# Fitting a nanobody to the TonB C-terminal domain of Spirosoma fluviale

The target is the C-terminal domain of a TonB protein from the bacterium Spirosoma fluviale. TonB proteins pass energy from the inner membrane to transporters in the outer membrane. The binder is a nanobody, a single antibody domain that makes contact mainly through three loops, CDR1 to CDR3. Residues are numbered straight along each chain as shown.

Target sequence: MIYIAFSNPPQQMRKAFLTVVILVSWQLSQAQPKLDTKDTVGFRNKDGIEEVLPSYTGGRQKFFITLGKTLKYPDIPVKFAPSGQVIVSFFIETDGSMSVADTDLTPLSFKRKVPQEIQEQFRRDIVKEIHRTFAAMPPWTPATYGGKPVRVKMKMPLNMLLE

Starting nanobody: QVQLAESGGGLVQAGGSLRLSCAASGRTSGIKSMGWFRQAPGKERDFVAGINFLYDIEYYADSVKGRFTITRDNYKNTLYLQMDSLKPEDTAVYYCKGGVYDESTKKTYNVWGQGTLVTVSS

Modelled complex:
């Protein structure tokens, strides 16, 4: 069956869905700028030089918008598409590039009628797509500790909803 | 009122592995971050790896990335440092640090453990 019920809809539907996810994550991201203040608990060297969180040109809003524009939803008939989340753990490297550390697909939910092979193919496809997306995005300004770049690992949920 | 106790140090050959533990006790609900630092003789204390619990962000010094991994056991209030592919330059006293928010004073402070020695022979 073809899900051509939407004129160029899969891309638009994915963008709208990812926009909702980004807005929720954006609320959490807005709280993080306060972590750079000297009043926050963090890792400090003996000279008092504070840790600096990684930053993205245009801010975290730009990061999530770019993610949403770059990520392509895998080809799947709409009737078989899962709901739920993929939880992505990723590194921001010392040169600011991103790499995927882990993808947790456990929160994905398929209707029981969806054939197992289709479920497994989607899981493989979304993992490949997540890796491609993170490798294709512009880099961050890396985190530092005592003026030296450090690698950071972060987690981010991606809600998978084709509404 | 938070105490940190390190364990797991010892002597190991280059290329070997060790796992350090840092057990937190006392009023642990105020702990907002934990991490590992090391100090070789005659050198300043250097950051190794850590975690910010507020945002679930793990940090790794470039010198240990890919070789050291931080993990935690929330039931035991324990932070672990898995050290793989150890090199002689990893020889140091390893210290656990906790960043603590004291609700009664509304201030933050650092807590340090006593340290555990890691010796990596060539």
């Amino acid at each position: 069956m073809i899900y051509i019920a939407f004129s160029n809809p899969p891309q638009q539907m994915r963008k709208a869905f990812l926009t909702v996810v980004i807005l929720v994550s954006w609320q959490l991201s807005q709280a993080q700028p306060k972590l750079d203040t000297k009043d926050t608990v963090g890792f400090r060297n003996k000279d008092g030089i504070e840790e600096v969180l990684p930053s993205y040109t245009g801010g975290r809003q730009k990061f999530f918008i770019t993610l949403g524009k770059t990520l392509k939803y895998p080809d799947i008939p709409v009737k078989f598409a899962p709901s739920g989340q993929v939880i992505v753990s990723f590194f921001i490297e010392t040169d600011g590039s991103m790499s995927v550390a882990d993808t947790d697909l456990t929160p994905l939910s398929f209707k029981r009628k969806v054939p197992q092979e289709i479920q497994e193919q989607f899981r493989r496809d979304i993992v490949k797509e997540i890796h491609r997306t993170f490798a294709a995005m512009p880099p961050w300004t890396p985190a530092t500790y005592g003026g030296k770049p450090v690698r950071v690992k972060m987690k981010m949920p991606l809600n998978m909803l084709l509404e | 009122q938070v105490q940190l106790a390190e364990s797991g140090g010892g002597l190991v050959q280059a290329g070997g592995s060790l796992r350090l533990s840092c057990a937190a006790s006392g009023r642990t609900s105020g702990i907002k971050s934990m991490g590992w630092f090391r100090q070789a003789p005659g050198k300043e204390r250097d950051f190794v790896a850590g975690i910010n619990f507020l945002y679930d962000i793990e940090y790794y010094a470039d010198s240990v990335k890919g070789r050291f991994t931080i993990t935690r056991d929330n039931y035991k209030n324990t932070l672990y440092l898995q050290m793989d592919s150890l090199k002689p330059e990893d020889t140091a006293v390893y210290y656990c640090k906790g960043g603590v928010y004291d609700e009664s004073t509304k201030k933050t402070y650092n807590v340090w453990g006593q340290g555990t020695l890691v010796t990596v022979s060539s």

## The site

The nanobody lies against one edge of the target. Its E58 and Y60 form backbone-to-backbone hydrogen bonds with the target's K153 and R151, as neighboring strands do. Around that seam, the binder's Y59, F37 and F47 pack on the target's F43, with help from Y145 and V152. Binder Y55, in CDR2, reaches a helix at Q32 and L35, while T108, in CDR3, rests on V41.

Each round made a few swaps in the current lead, the best design so far. The structures and the verdicts are all computed; nothing here was measured in a lab.

## CDR2 along the strand

The first round combined M34S + Y55W + E58D + Y59Q, and computed binding went down sharply. In the lead, Y59 packed on the target's F43 and V152, and E58 lay along K153. The variant had no settled predicted placement, so its new contacts can't be read. Glutamine's lack of an aromatic ring may have hurt at position 59. The starting design stayed in the lead.

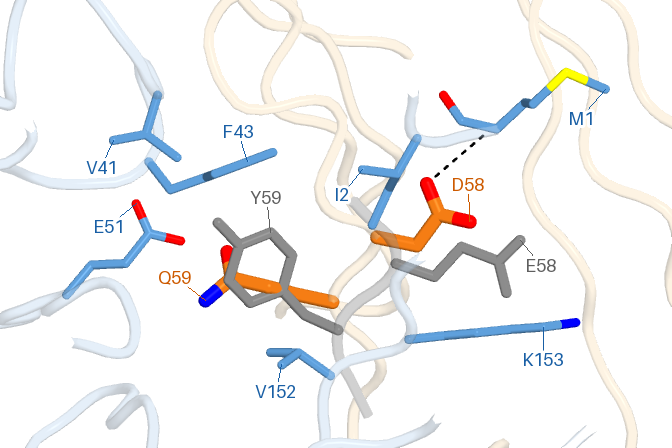
Y59Q and E58D near the target's F43, E51, V152 and K153, with old side chains in gray, new ones in orange and target residues in blue. Each close-up shows one of several predicted models, with close polar atoms joined by dashes; the text goes by what most predictions agree on, which may be fewer bonds.

Next came S33D + Y55W + D56E + V100G. Again computed binding fell a long way. Binder D33 gained hydrogen bonds to the backbone of the target's V41 and G42, and W55 still packed on L35, trading Q32 for P33. Positions 56 and 100 made only light contact before and after. These contacts don't explain so large a drop, and the lead was unchanged.

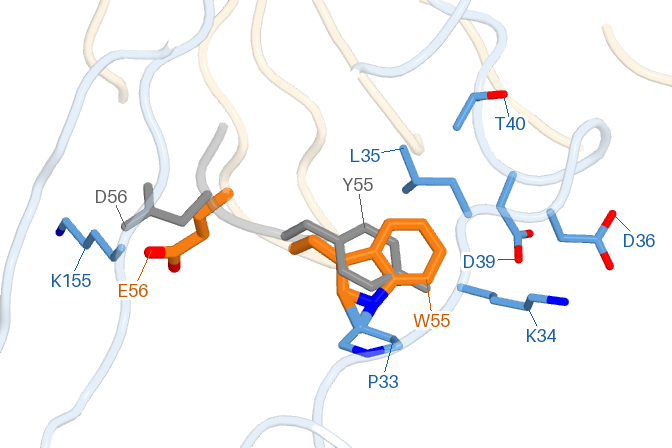
Y55W and D56E beside the target's P33, L35, D39 and K155.

G50T + Y59Q followed, and computed binding dropped steeply once more. G50 had only grazed the target's F43, whereas Y59 packed on both F43 and V152. With no reliable predicted pose for the pair, the blame can't be divided, though a polar glutamine is a plausible misfit beside those oily residues. The lead held.

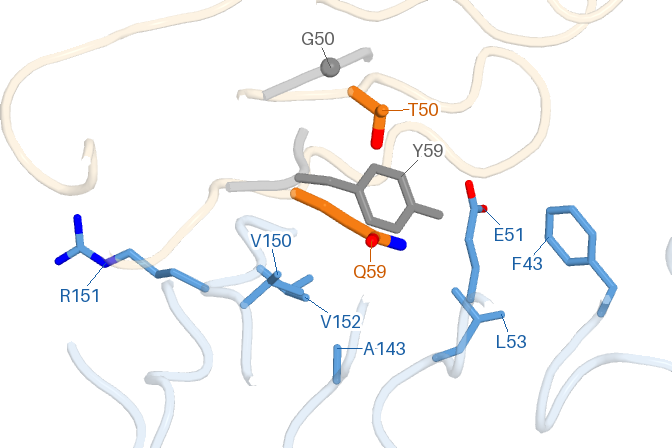
Y59Q and G50T near the target's F43, E51, V150 and V152.

With L54E + Y55T, computed binding hardly moved. L54 had no steady contact with the target, and neither did E54. T55 gave up the tyrosine's packing on Q32 and L35 for a faint touch on W26. Elsewhere, binder K65 picked up a salt bridge with the target's E93, which may have helped offset the loss. The lead did not change.

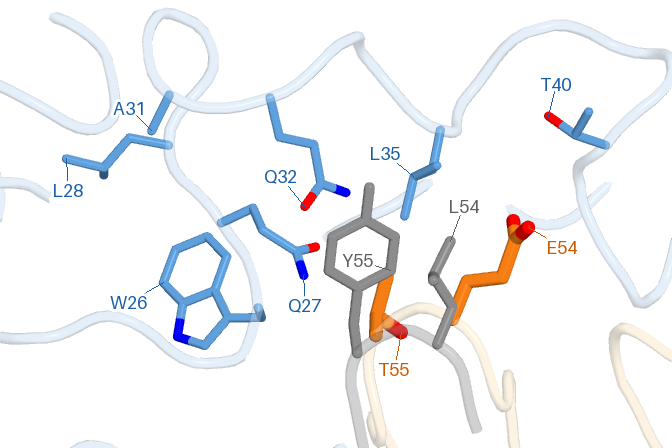
Y55T and L54E by the target's W26, Q32 and L35.

The next trio was N52W + Y55N + E58I, and computed binding went down by a large margin. N52 had lightly touched the target's F43 and E51, Y55 had packed on the helix, and E58 had packed on K153. The variant's pose was too uncertain to show what replaced those contacts. Isoleucine cannot offer K153 a negative charge, which may be part of the story. The starting design still led.

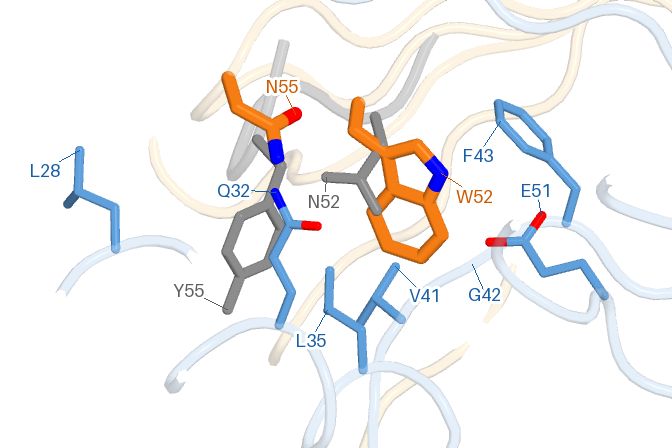
N52W and Y55N, laid onto the earlier design's pose, near the target's L35, F43 and E51.

## The tip of CDR2

N52R + F53L + L54I came next, and computed binding went up. R52 formed a salt bridge with the target's E51 and a hydrogen bond to the backbone of D39, where N52 had only brushed the surface. A positive side chain plausibly suits this acidic patch. I54 now packed on D39, while position 53 stayed out of contact. Y59 exchanged F43 for V150. The three swaps share the credit, and together they became the current lead.

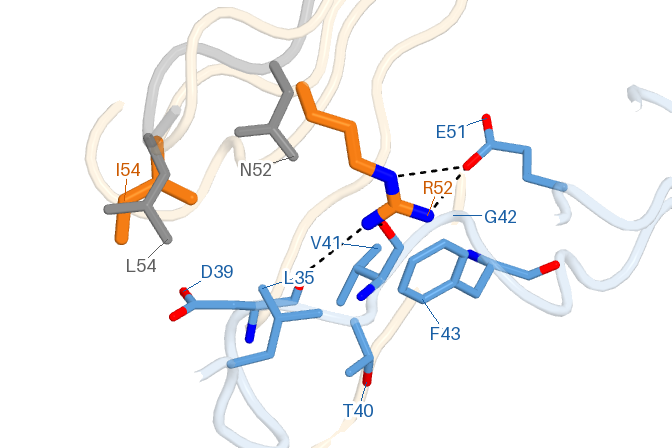
N52R and L54I near the target's D39, V41 and E51.

On that new lead, Y55W + E58Q sent computed binding down. W55 kept its packing on L35 and moved from P33 to D39. Q58 kept both the backbone hydrogen bond and the packing on K153. With so much preserved, the contacts give no clear reason, though losing the negative charge near K153 may have mattered. The lead stayed put.

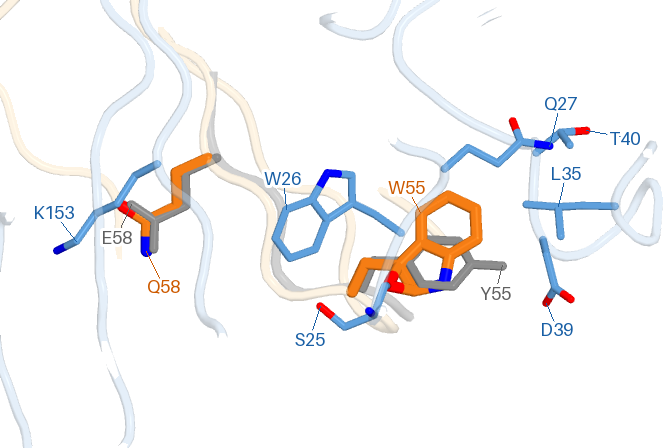
Y55W and E58Q near the target's L35, D39 and K153.

## CDR3 beside the V41 to D47 loop

Y55S + G99L + T108N left computed binding about where it was. S55 swapped the tyrosine's packing for a hydrogen bond to the target's D39. L99 gained packing on F43, but N108 lost T108's hold on V41, and binder residues K32 and Y101 each lost a contact too. Gains and losses may simply have balanced. The lead was not replaced.

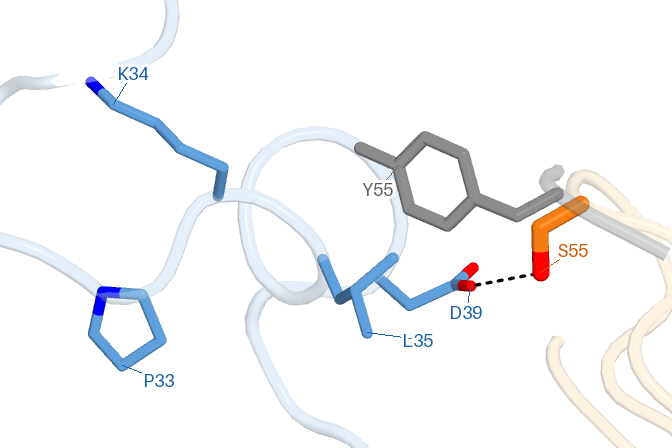
Y55S beside the target's P33, L35 and D39.

The same three swaps returned with one addition: Y55S + G99L + K107E + T108N. This time computed binding rose above the lead. The pose shifted, L99 packed on the target's F43 and N45, and N108 made a hydrogen bond to the backbone of R44. Since K107E is all that separates this variant from the previous one, the difference between them traces to it. E107 only grazes the target's K46, but opposite charges there are a reasonable explanation. All four swaps joined the lead.

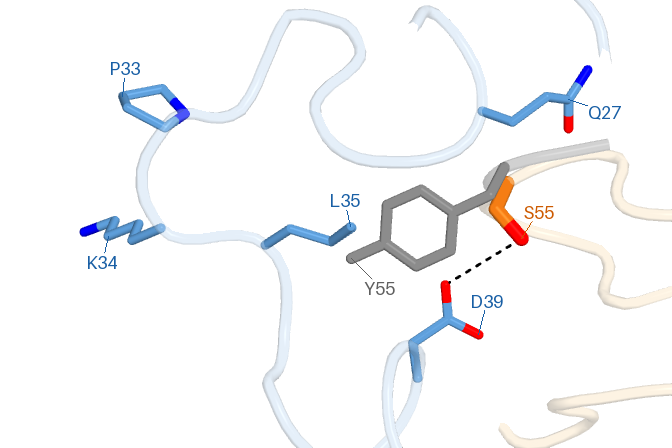
Y55S near the target's Q27, L35 and D39.

## Back to the strand, and across to CDR1

I54E + E58Q + Y59I + E107D was tried on this lead, and computed binding fell heavily. I59 kept packing on the target's V150 but left V152 for E51. The shifted pose gained salt bridges from binder D56 to K155 and from K97 to D47, yet lost packing by K32 and R52 on F43 and by F47 on V150. Isoleucine's missing aromatic ring may have contributed. The lead remained.

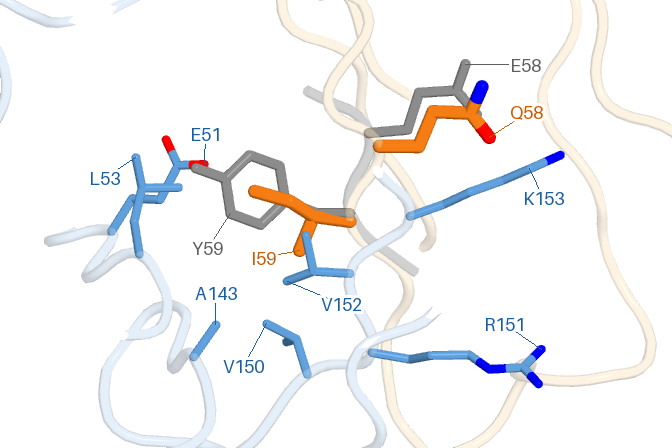
Y59I and E58Q near the target's E51, V150, V152 and K153.

K32R + S33E + I57R + Y101T also brought a large drop in computed binding. In the lead, K32 packed on the target's F43, S33 hydrogen-bonded to E51, and I57 packed on L53. No dependable pose emerged for the variant. Putting a charged arginine where an oily isoleucine met L53 is one likely problem among four changes. Nothing was carried forward.

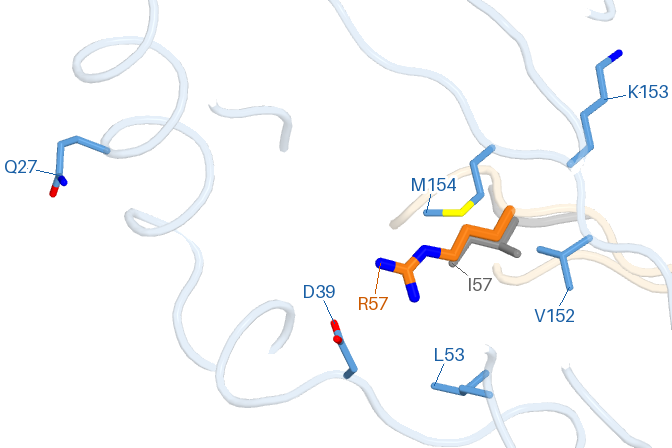
I57R near the target's L53, V152 and M154.

I54V + Y109P made almost no difference to computed binding. I54 had just touched the target's Q30 and V54 touched nothing steadily; position 109 was out of contact either way. Binder Y60 lost its packing on F91, while D62 and K65 no longer sat close to the like charges of E93 and R151. The lead stood.

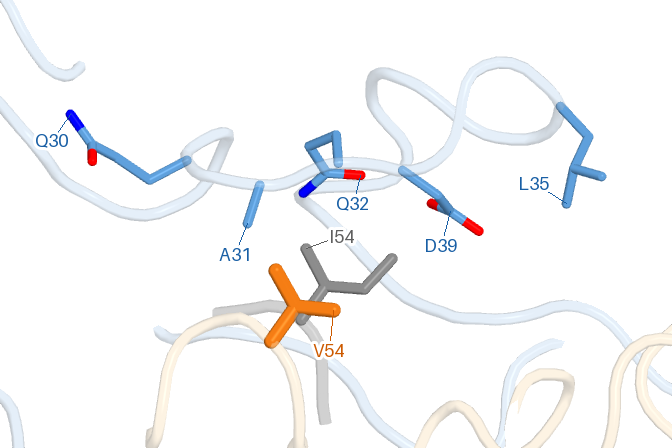
I54V near the target's Q30, L35 and D39.

For E58D + Y59L + N108Y, computed binding went down sharply. D58 kept the backbone hydrogen bond to K153 but not the packing, which fits its shorter side chain. L59 packed on the target's E51 and V150 rather than V150 and V152, and Y108 lost the asparagine's hydrogen bond to R44. The pose shifted as well, so no single swap can be blamed. The lead was kept.

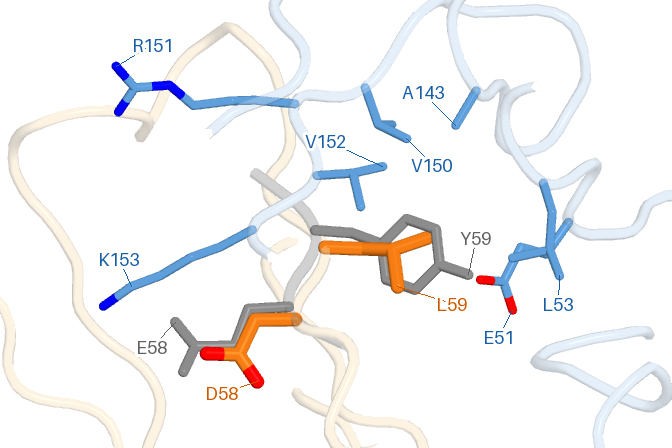
Y59L and E58D near the target's E51, V150, V152 and K153.

## CDR2 and CDR3 around E51

S55L + K97R barely changed computed binding. L55 packed on the target's L53, where S55 had only brushed Q27. R97 kept the lysine's hydrogen bond to Y145 and added a salt bridge with E51, as its matching positive charge would allow. Those apparent gains came with the loss of Y60's packing on F91. The lead was unaltered.

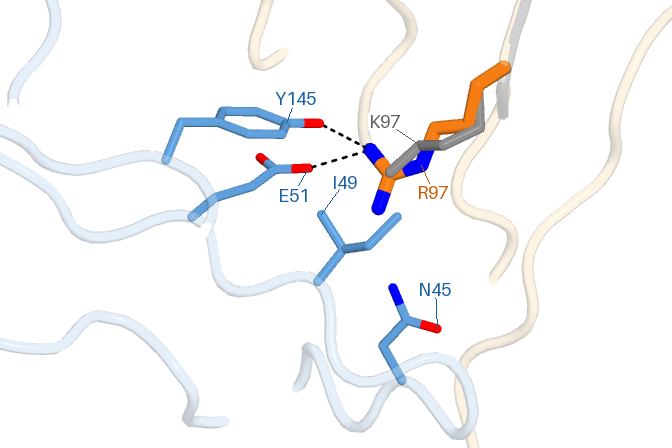
K97R near the target's E51 and Y145.

In R52N + S55Y + E107K, computed binding went down. R52 had bridged to the target's D39 and E51 and packed on F43 and L53; N52 only skimmed V41 and E51. An uncharged asparagine cannot replace those salt bridges, a likely part of the decline. Y55 did pack on L35 and L53, but K107 lost the light touch on K46. The lead survived intact.

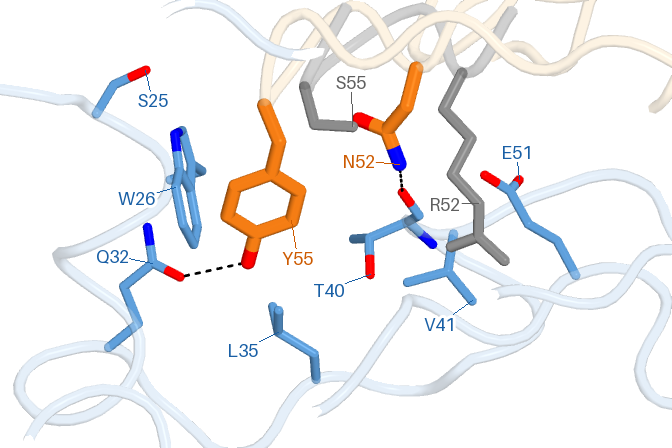
R52N and S55Y near the target's L35, V41 and E51.

G30S + Y109R raised computed binding. S30 made no steady contact, and R109 merely grazed the target's N45. The clearer changes lay elsewhere: binder K97 gained a salt bridge with E51, and W112 packed on I49. How the two swaps led to those contacts is not evident, so the credit stays shared. Both entered the lead.

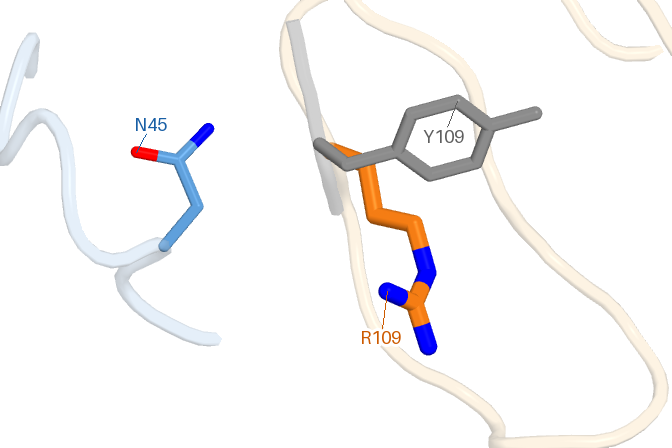
Y109R beside the target's N45.

Then came R52G + S55P + K97R, and computed binding plunged. G52 lost the arginine's salt bridge with E51, its hydrogen bonds and its packing, as expected of a residue with no side chain to offer. P55 lost the serine's packing on L35 and hydrogen bond to D39. R97 retained the lysine's contacts with E51 and Y145. The lead was unchanged.

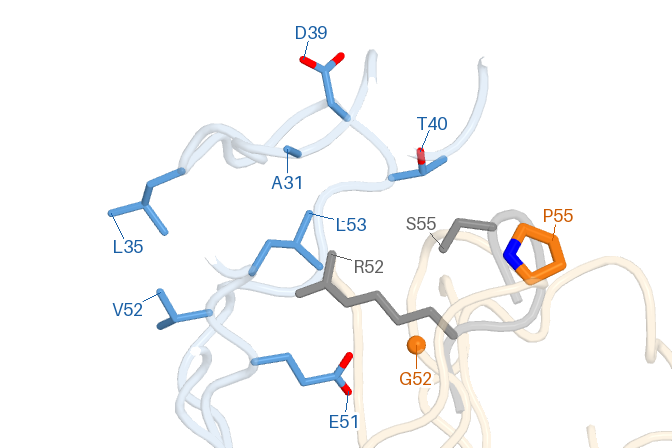
R52G and S55P near the target's L35, D39, E51 and L53.

That was the last round. The overall best is the design carrying G30S + N52R + F53L + L54I + Y55S + G99L + K107E + T108N + Y109R, with computed binding far above the start.

Final nanobody: QVQLAESGGGLVQAGGSLRLSCAASGRTSSIKSMGWFRQAPGKERDFVAGIRLISDIEYYADSVKGRFTITRDNYKNTLYLQMDSLKPEDTAVYYCKGLVYDESTKENRNVWGQGTLVTVSS

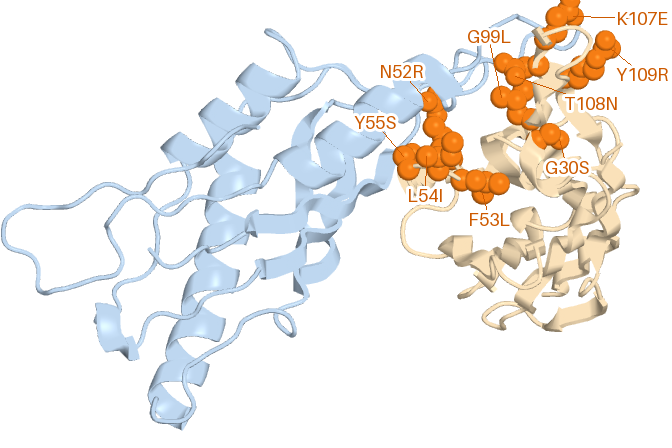
The whole final complex, with the target in pale blue, the binder in pale orange and the side chains that differ from the start as orange spheres.

## What this target wants from a binder

The predictions favor a positive, long side chain at binder position 52, facing the target's E51 and D39. Arginine arrived there in a winning set, and the sets that replaced it with asparagine or glycine fell. Position 97 also favors a positive charge near E51; arginine kept the contacts, although its two rounds ended differently.

Along the strand, keep Y59 against V150, V152 and Y145. Glutamine, isoleucine and leucine all appeared in sets that dropped sharply. Keep E58 beside K153 too: every set that changed it lost ground, even when the backbone hydrogen bond survived. Both lessons are provisional, because other swaps always came along. I57 seems best left oily, near L53 and M154, on the evidence of one mixed round.

Position 55 is more forgiving. Serine sits in the final design, and threonine and leucine appeared in sets that held level, but tryptophan, asparagine and proline came only with losses. At position 33, a small serine is the safer choice near E51, since both sets that placed an acid there fell far.

In CDR3, a negative charge at 107, near K46, has the cleanest support, from two variants that differed only there. Leucine at 99 and asparagine at 108 belong to the same successful set, but their separate worth is unknown.